# Designing a nanobody against an HU domain-containing protein

Target, an HU domain-containing protein: MATIRETILEYPSIEDMESFLDKVVFVKRGINPEAECTTENMKQVGLCVADTYAMLVNSQDFSENKLSITHPRSFYVQTAKQLYIENGEPEKAGKLGKRIIIKGKAGNRW

Starting nanobody, numbered sequentially along the chain: ELQLVESGGGLVQAGGSLTVSCAASGFTISTYPMGWSRQAPGKERELVAYITRRGRTIYEDTVKGRFTISRDNAKNTLYLQMNSLKPEDTAMYYCARGDRYTISPEYWGQGTQVTVSG

This is the structural model for those sequences.
Amino acid sequence: MATIRETILEYPSIEDMESFLDKVVFVKRGINPEAECTTENMKQVGLCVADTYAMLVNSQDFSENKLSITHPRSFYVQTAKQLYIENGEPEKAGKLGKRIIIKGKAGNRW
Amino acid sequence: ELQLVESGGGLVQAGGSLTVSCAASGFTISTYPMGWSRQAPGKERELVAYITRRGRTIYEDTVKGRFTISRDNAKNTLYLQMNSLKPEDTAMYYCARGDRYTISPEYWGQGTQVTVSG
């Protein structure tokens, strides 16, 4: 038997992002990560991983190589896009990977 | 050269048991998520059991407690032990390999027929 959390942790580099998963992703998506993973709720696993990779590739820590990253940025971008499309959120795949750093006013988030 | 070959299907009485096997070649099954799907005539193929790279198992609700997915890494073979079989379990059963880093199956075998009578 596997929980949703355990299934998500099968993906590379997710363990470095568990705080983001717990504090943002599971809350936003209304997911109990300790619930049993089934073939019917596996869609939520994919979406949680996609959210996490989307945050990862746009983070300052990724850009500064401060995380334990085992794959190039393109792997995380393409994996997140695939997961969004496969699990019914293709609009999020279309925007992923685009990052605009606006000097001055951006010292901000884009 | 990448190949998945299912076997072990057949006719079985309701309440009976059957184990289907999937011999893999061209890759090492322990490095990929693996699964079993089934398709009854006129119905969509559905994933019924899945084993992750780390060996965690995931089941469809209607087979949970009756079906057991397992693998023998030394034989490079995936199994589905099916107990308490019901006529609704009648289907062509397919072995599948997932992507190494995603759950979606990327390759399928030819299938083995399981028929449950009574």
């Amino acid at each position: 038997m596997a929980t949703i959390r355990e299934t998500i942790l099968e993906y590379p580099s997710i363990e470095d992002m568990e705080s983001f998963l717990d504090k943002v992703v599971f809350v936003k998506r209304g997911i109990n990560p300790e619930a049993e993973c089934t073939t019917e709720n596996m869609k939520q696993v994919g979406l949680c991983v996609a959210d996490t990779y989307a945050m990862l590739v746009n983070s300052q820590d990724f850009s500064e190589n401060k995380l334990s990253i085992t794959h190039p940025r393109s792997f995380y971008v393409q994996t997140a896009k695939q997961l969004y499309i496969e699990n019914g959120e293709p609009e999020k795949a279309g925007k992923l990977g685009k990052r605009i750093i606006i000097k001055g006013k951006a010292g901000n988030r884009w | 050269e990448l190949q998945l070959v299912e076997s072990g299907g057949g006719l079985v009485q309701a309440g009976g048991s059957l184990t289907v096997s999937c011999a893999a070649s061209g890759f090492t099954i322990s490095t990929y998520p693996m699964g079993w799907s089934r398709q009854a005539p006129g119905k969509e193929r559905e994933l019924v059991a899945y084993i992750t790279r780390r060996g965690r198992t995931i089941y469809e609700d209607t087979v949970k407690g009756r079906f057991t997915i397992s693998r023998d890494n030394a034989k490079n073979t995936l199994y589905l032990q099916m107990n308490s079989l019901k006529p609704e379990d009648t289907a062509m059963y397919y072995c599948a390999r997932g992507d190494r880093y995603t759950i979606s199956p990327e390759y399928w075998g030819q299938g083995t027929q399981v028929t449950v009578s009574g």

All structures and outcomes here are computed predictions, and none has been tested by experiment.

## CDR2 and its neighbours in CDR3

The first variant is Y50→M/I58→M, both in the binder's CDR2. Y50 rests against target M42, while I58 lies across target C37, T38, T39 and M42. If these changes are made, binding is likely to be far poorer than with the starting design. No reliable bound arrangement emerges. Flexible methionines may fit this patch less well than a ring and a branched side chain, though neither change can be blamed alone. The starting design remains the current lead.

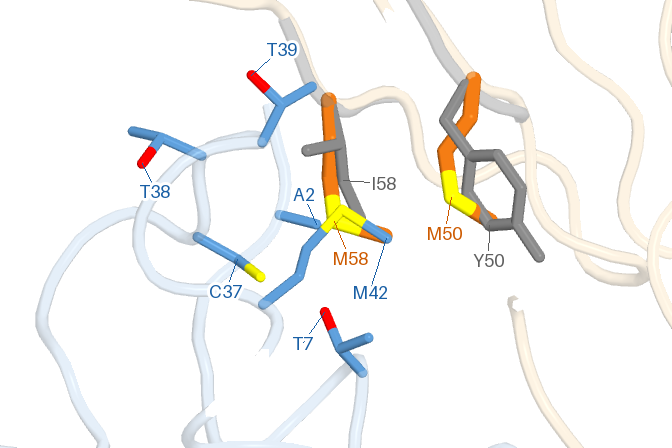
Y50→M/I58→M is overlaid on the earlier design's pose near target C37, T38, T39 and M42, with old side chains gray, new ones orange and target residues blue. The close-ups each come from a single predicted structure, whose polar contacts are dashed; a bond that most other predictions lack is treated as absent in the text.

Next comes R53→Q/R54→K. Binder R53 only grazes target E10, whereas R54 lies against E10, hydrogen-bonds to it through its own backbone, and also bonds to the backbone of target L9. Following these changes, the target is predicted to be bound better than by the current lead. Q53 still just brushes E10, and K54 keeps the packing but neither hydrogen bond. Framework E60 gains a backbone hydrogen bond to target T39, while approaching the like-charged target E40. These mixed contacts do not clearly explain the gain. Both changes are carried forward.

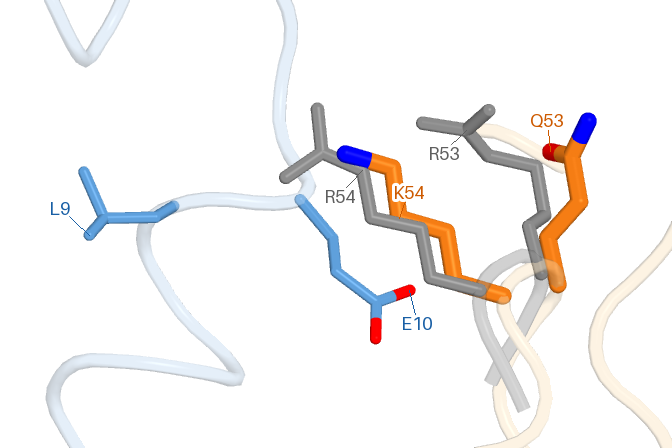
R53→Q/R54→K is shown beside target L9 and E10.

R56→Q/S104→Y alters both loops. Binder R56 contacts target A2 and E6 and forms salt bridges with E6 and E10; S104, in CDR3, hardly reaches target E86. The resulting complex is likely looser than with the current lead. Q56 keeps only the A2 contact, while Y104 settles against target E86 and N87 and hydrogen-bonds to N87. Neutral glutamine cannot form salt bridges, and their loss plausibly outweighs what tyrosine adds.

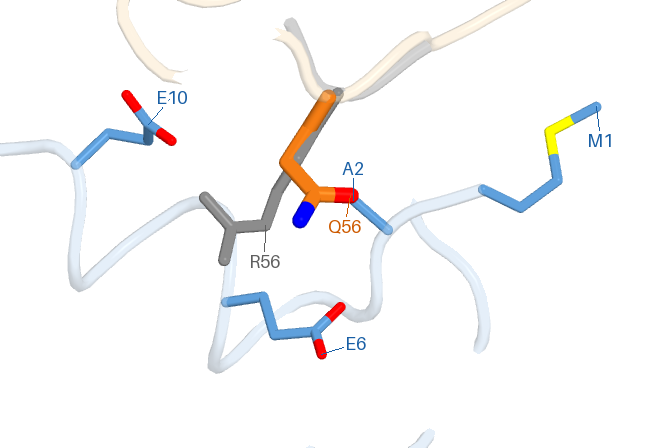
R56→Q is shown with target M1, A2, E6 and E10.

In I58→V/Y59→K/Y101→H, the binder residues replaced are I58, which covers target C37 to T39 and M42; Y59, whose backbone bonds to that of target T39; and Y101, which leans on target P12 and F75. The predicted effect on binding is strongly negative, and the variant cannot be placed on the target with confidence. Valine is shorter than isoleucine, and histidine is smaller and more polar than tyrosine, so packing may suffer at both sites.

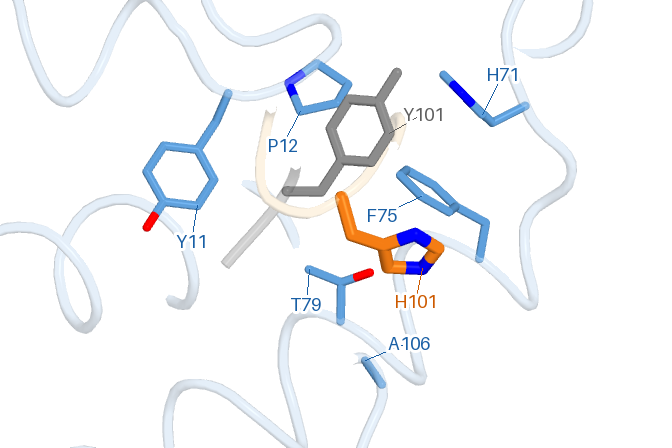
Y101→H appears among target Y11, P12, H71 and F75.

Consider T52→R/R56→Y/T102→Y. Binder T52 touches and hydrogen-bonds to target E10, R56 pairs with target E6 and E10, and T102 sits against target Q82, L83 and E86 on a helix. Relative to the current lead, these changes are predicted to strongly disfavor complex formation. There is no dependable pose to inspect. Bulky replacements for the threonines could crowd the interface, and tyrosine lacks the charge of R56.

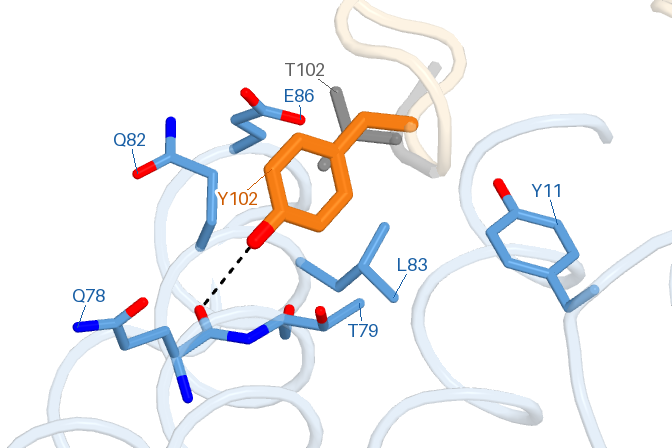
T102→Y is drawn with target Y11, Q82, L83 and E86.

K54→R/Y101→F restores arginine where binder K54 meets target E10 and removes the hydroxyl from the ring lying on target P12 and F75. Compared with the current lead, it produces looser predicted binding. Both new residues keep the same partners. Binder Q53 gains a backbone hydrogen bond to E10, and T102 loses contact with target Q82. These small shifts leave the cause unclear.

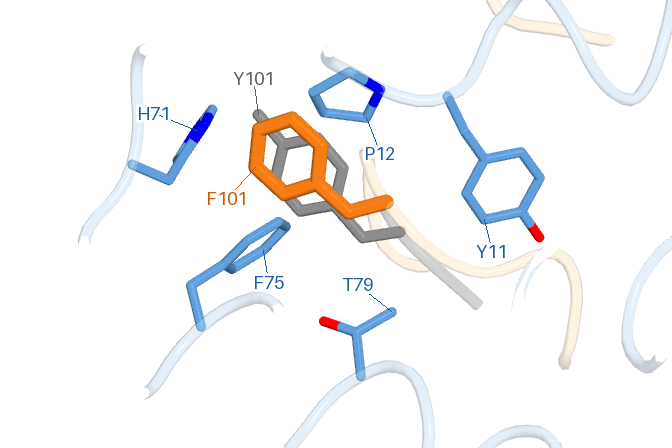
Y101→F is shown near target P12, H71 and F75.

T52→N/R56→W replaces the binder threonine that hydrogen-bonds to target E10 and the arginine that bridges target E6 and E10. With these changes, binding is likely to be far poorer, and the prediction settles on no convincing complex. Tryptophan cannot supply a positive charge to these glutamates, and asparagine may not reproduce the geometry of threonine's bond.

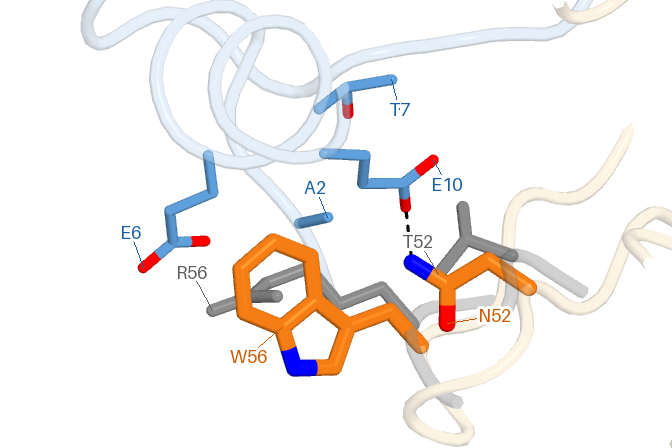
T52→N/R56→W is shown with target A2, E6, T7 and E10.

## The loops around target E10 and Y11

The next variant is T57→L/I103→L. Binder T57 hydrogen-bonds to the backbone of target M1, and I103 nestles against target M42 and V45. After these changes, the target is expected to be bound better than by the current lead. L57 only skims target M1 and A2, while L103 lies against target E10 and Y11, and the backbone of binder T102 gains a hydrogen bond to Y11. Some framework packing on target M42 and T39 is lost. Leucine's different branching may let CDR3 sit more comfortably, although L57 could also contribute. This variant becomes the current lead.

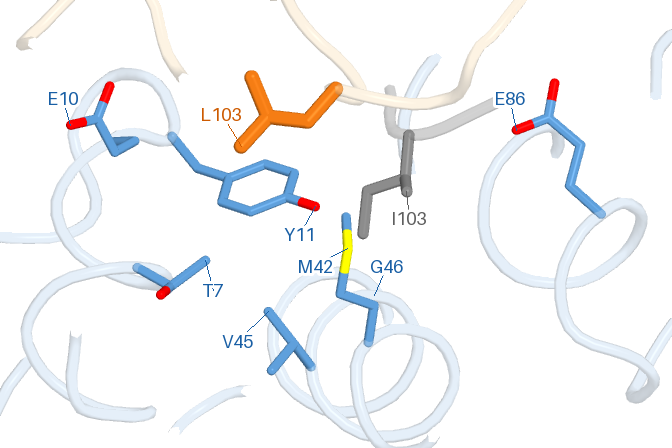
I103→L is drawn among target E10, Y11, M42 and V45.

R56→K/E106→D preserves both charges. Binder R56 now contacts target A2, E6 and E10, bridging both glutamates and bonding to the E6 backbone; binder E106 has no lasting target contact. The complex bearing these changes is likely looser than with the current lead. K56 keeps A2 and the E6 salt bridge but loses E10 and the backbone bond, and D106 remains unengaged. Arginine's broad guanidinium group probably spans the glutamates better than lysine's amine, though contacts also shift elsewhere.

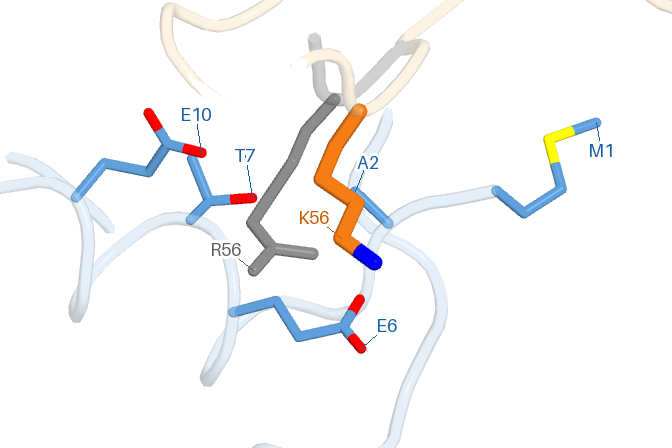
R56→K appears beside target A2, E6 and E10.

In Q53→R/G98→H/D99→G, binder Q53 makes only glancing contact with target E10, and the CDR3 residues G98 and D99 have no steady partner on the target. The computed effect on binding is strongly positive. R53 hydrogen-bonds to the E10 backbone, while H98 and G99 still make no steady contact. Binder L103 trades target Y11 for M42 and gains a backbone hydrogen bond to target E86, as T102 loses its bond to Y11.

Since arginine at 53 barely reaches the target in the starting design, its new bond seems to depend on context. The changes at 98 and 99 may act indirectly by reshaping CDR3, but the contributions cannot be separated. All three are carried forward.

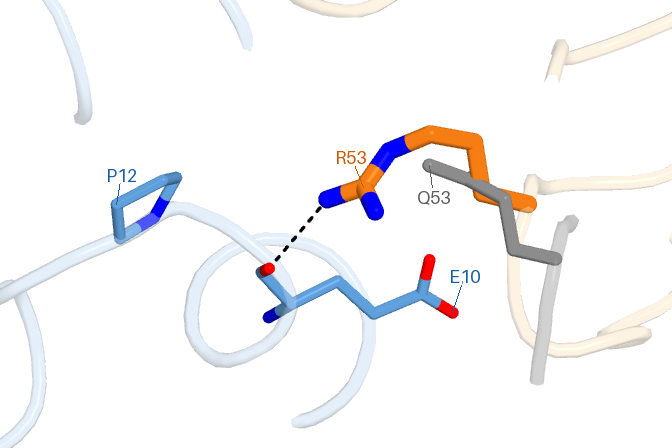
Q53→R is shown next to target E10 and P12.

## CDR3 between target M42 and E86

K54→Y/L103→R/S104→H follows. Binder K54 rests on target E10, L103 contacts target M42 and bonds through its backbone to target E86, and S104 bonds to E86 through both backbone and side chain. Relative to the current lead, the modelled changes seem to strongly disfavor complex formation. Yet R103 forms a salt bridge with E10 and hydrogen bonds to target Y11 and the T7 backbone, Y54 still meets E10, and H104 still bonds to E86. Both backbone bonds to E86 disappear, as does the bond from binder R53 to E10. The new contacts may come at the cost of the loop's fit.

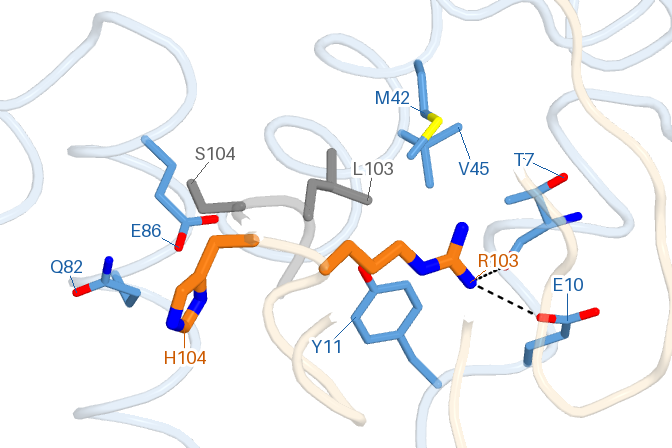
L103→R/S104→H is drawn with target T7, E10, Y11, M42 and E86.

K54→R/L103→R leaves binder S104 alone, changing only the lysine on target E10 and the leucine between target M42 and E86. Against the current lead, it gives much looser predicted binding. R54 adds a backbone hydrogen bond to E10. R103 lies against target Y11 and M42 but lacks the backbone bond to E86, and binder T102 loses target L83. A long, charged residue at 103 may pull CDR3 off that helix, although R54 could share the blame.

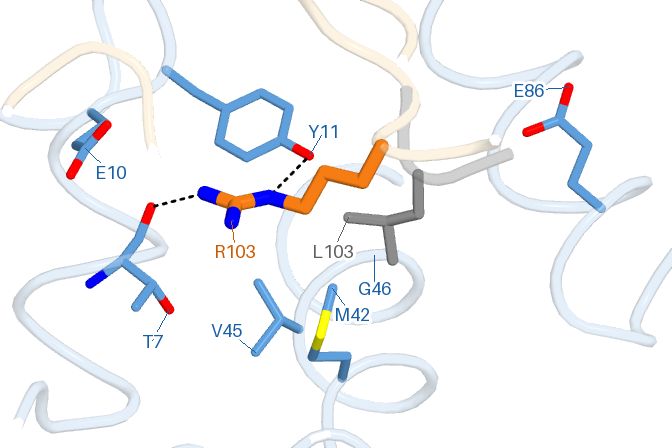
L103→R is shown among target Y11, M42, V45 and E86.

## The patches at target T39 and F75

I58→V/Y101→D/S104→L involves separate sites: binder I58 on target C37 to T39, Y101 on target P12 and F75, and S104 bonded to target E86. If these changes are made, binding is likely to be far poorer. No trustworthy pose results, so the explanation rests on chemistry. Aspartate puts a charge by a nonpolar patch, leucine has no hydroxyl for E86, and valine offers less packing surface.

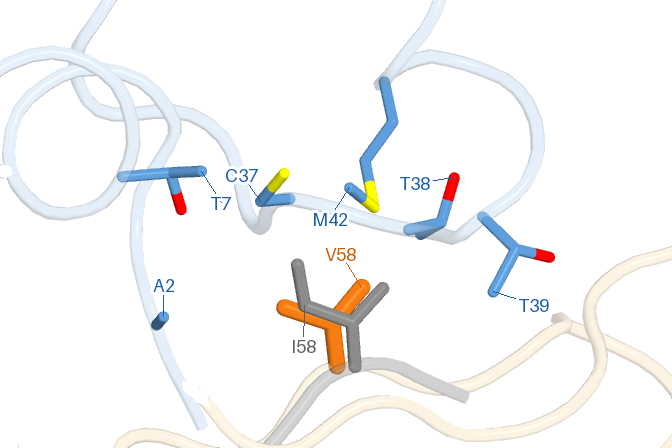
I58→V appears with target C37, T38, T39 and M42.

Y59→K/Y101→M exchanges two binder tyrosines, the first paired backbone to backbone with target T39, the second resting on target P12 and F75. The target is then predicted to be bound far worse than by the current lead, and the binder's placement is uncertain. Methionine may be a poor substitute for a flat ring. Lysine could in principle keep the backbone bond, so any harm at 59 may be indirect.

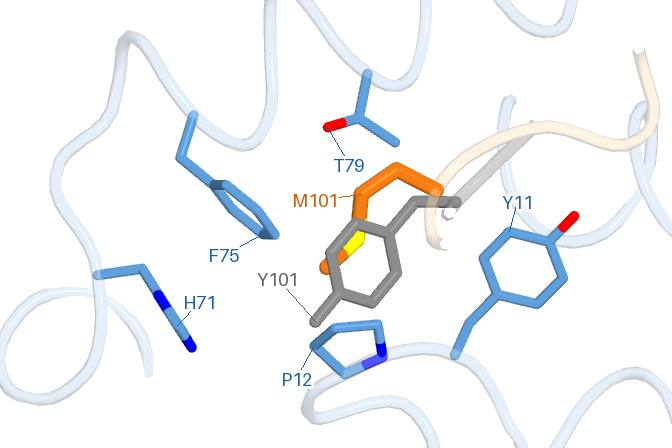
Y101→M is drawn near target P12, H71 and F75.

K54→R/Y101→A changes the binder lysine on target E10 and removes the ring that covers target P12 and F75. This complex is likely much looser than with the current lead. A101 still touches F75 but loses P12, and binder T102 loses target L83. R54 regains its hydrogen bonds to target L9 and E10. The drop is larger than with K54→R/Y101→F, which suggests that the ring matters, although those variants come from different leads.

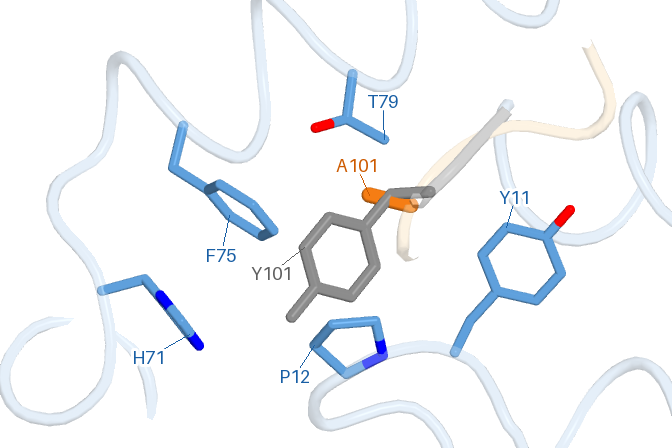
Y101→A is shown with target Y11, P12 and F75.

L57→I/I58→E/Y59→F alters consecutive CDR2 residues. L57 scarcely meets target A2, I58 covers target C37 to T39, and Y59 makes the backbone bond to T39. The expected effect on binding is strongly negative, with no well-defined complex. The likeliest cause is E58, which puts a charge where a hydrophobic side chain packs, on a target stretch flanked by E36 and E40. The two milder changes cannot be ruled out.

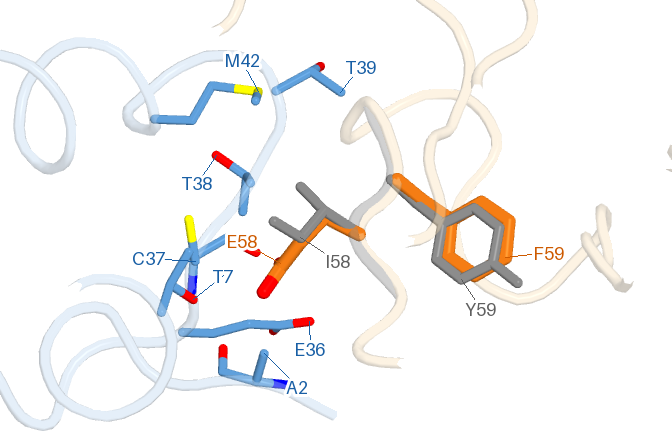
I58→E/Y59→F is overlaid on the earlier design's pose beside target E36, C37, T38 and T39.

## Binder positions 103 and 104

L103→Y/S104→R replaces the binder leucine on target M42 and the neighbouring serine, both hydrogen-bonded to target E86. Relative to the current lead, these changes are predicted to strongly disfavor complex formation. Y103 contacts target M42 and V45 and keeps its backbone bond to E86, but R104 hardly touches E86 despite their opposite charges. The loss of serine's close hydrogen bonds is a plausible cause, and tyrosine's bulk may add to it.

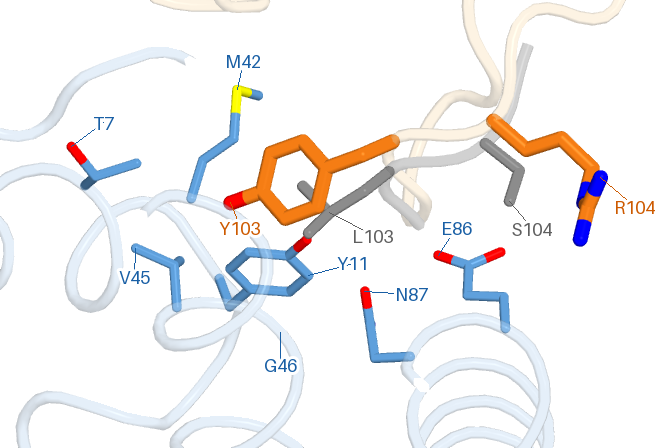
L103→Y/S104→R is shown with target M42, V45, E86 and N87.

## The whole interface

The best design comes from the variant Q53→R/G98→H/D99→G. It differs from the start by R54→K/T57→L/G98→H/D99→G/I103→L, with position 53 back at arginine. It is predicted to bind far better than the starting design, and its interface is modelled with confidence.

Final sequence: ELQLVESGGGLVQAGGSLTVSCAASGFTISTYPMGWSRQAPGKERELVAYITRKGRLIYEDTVKGRFTISRDNAKNTLYLQMNSLKPEDTAMYYCARHGRYTLSPEYWGQGTQVTVSG

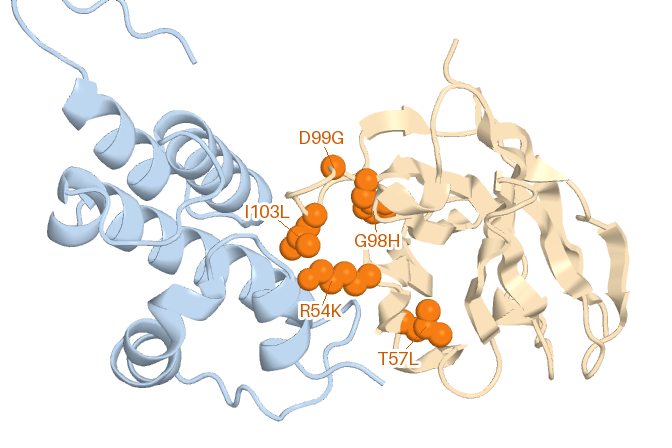
The final complex is shown with the target pale blue, the binder pale orange and the side chains that differ from the start as orange spheres.

At target E6 and E10, the predictions favor a positively charged CDR2: arginine at binder 56 to bridge both glutamates, a small hydrogen-bonding threonine at 52, and R53 and K54 alongside. Around target C37 to M42, they favor hydrophobic packing from binder L47, Y50 and I58, with Y59 pairing its backbone with target T39. Framework K64 adds a salt bridge to target E36.

In CDR3, they favor tyrosine at 101 over target P12 and F75, compact threonine at 102 against target Q82 and L83, leucine at 103 on target M42, and serine at 104, with these last two hydrogen-bonded to target E86.

They disfavor variants that replace binder R56, I58, Y59 or Y101, return 54 to arginine, or put larger side chains at 102 to 104, even when new contacts appear. Because every variant combines changes, these preferences are inferred from recurring patterns and are not established for any single position.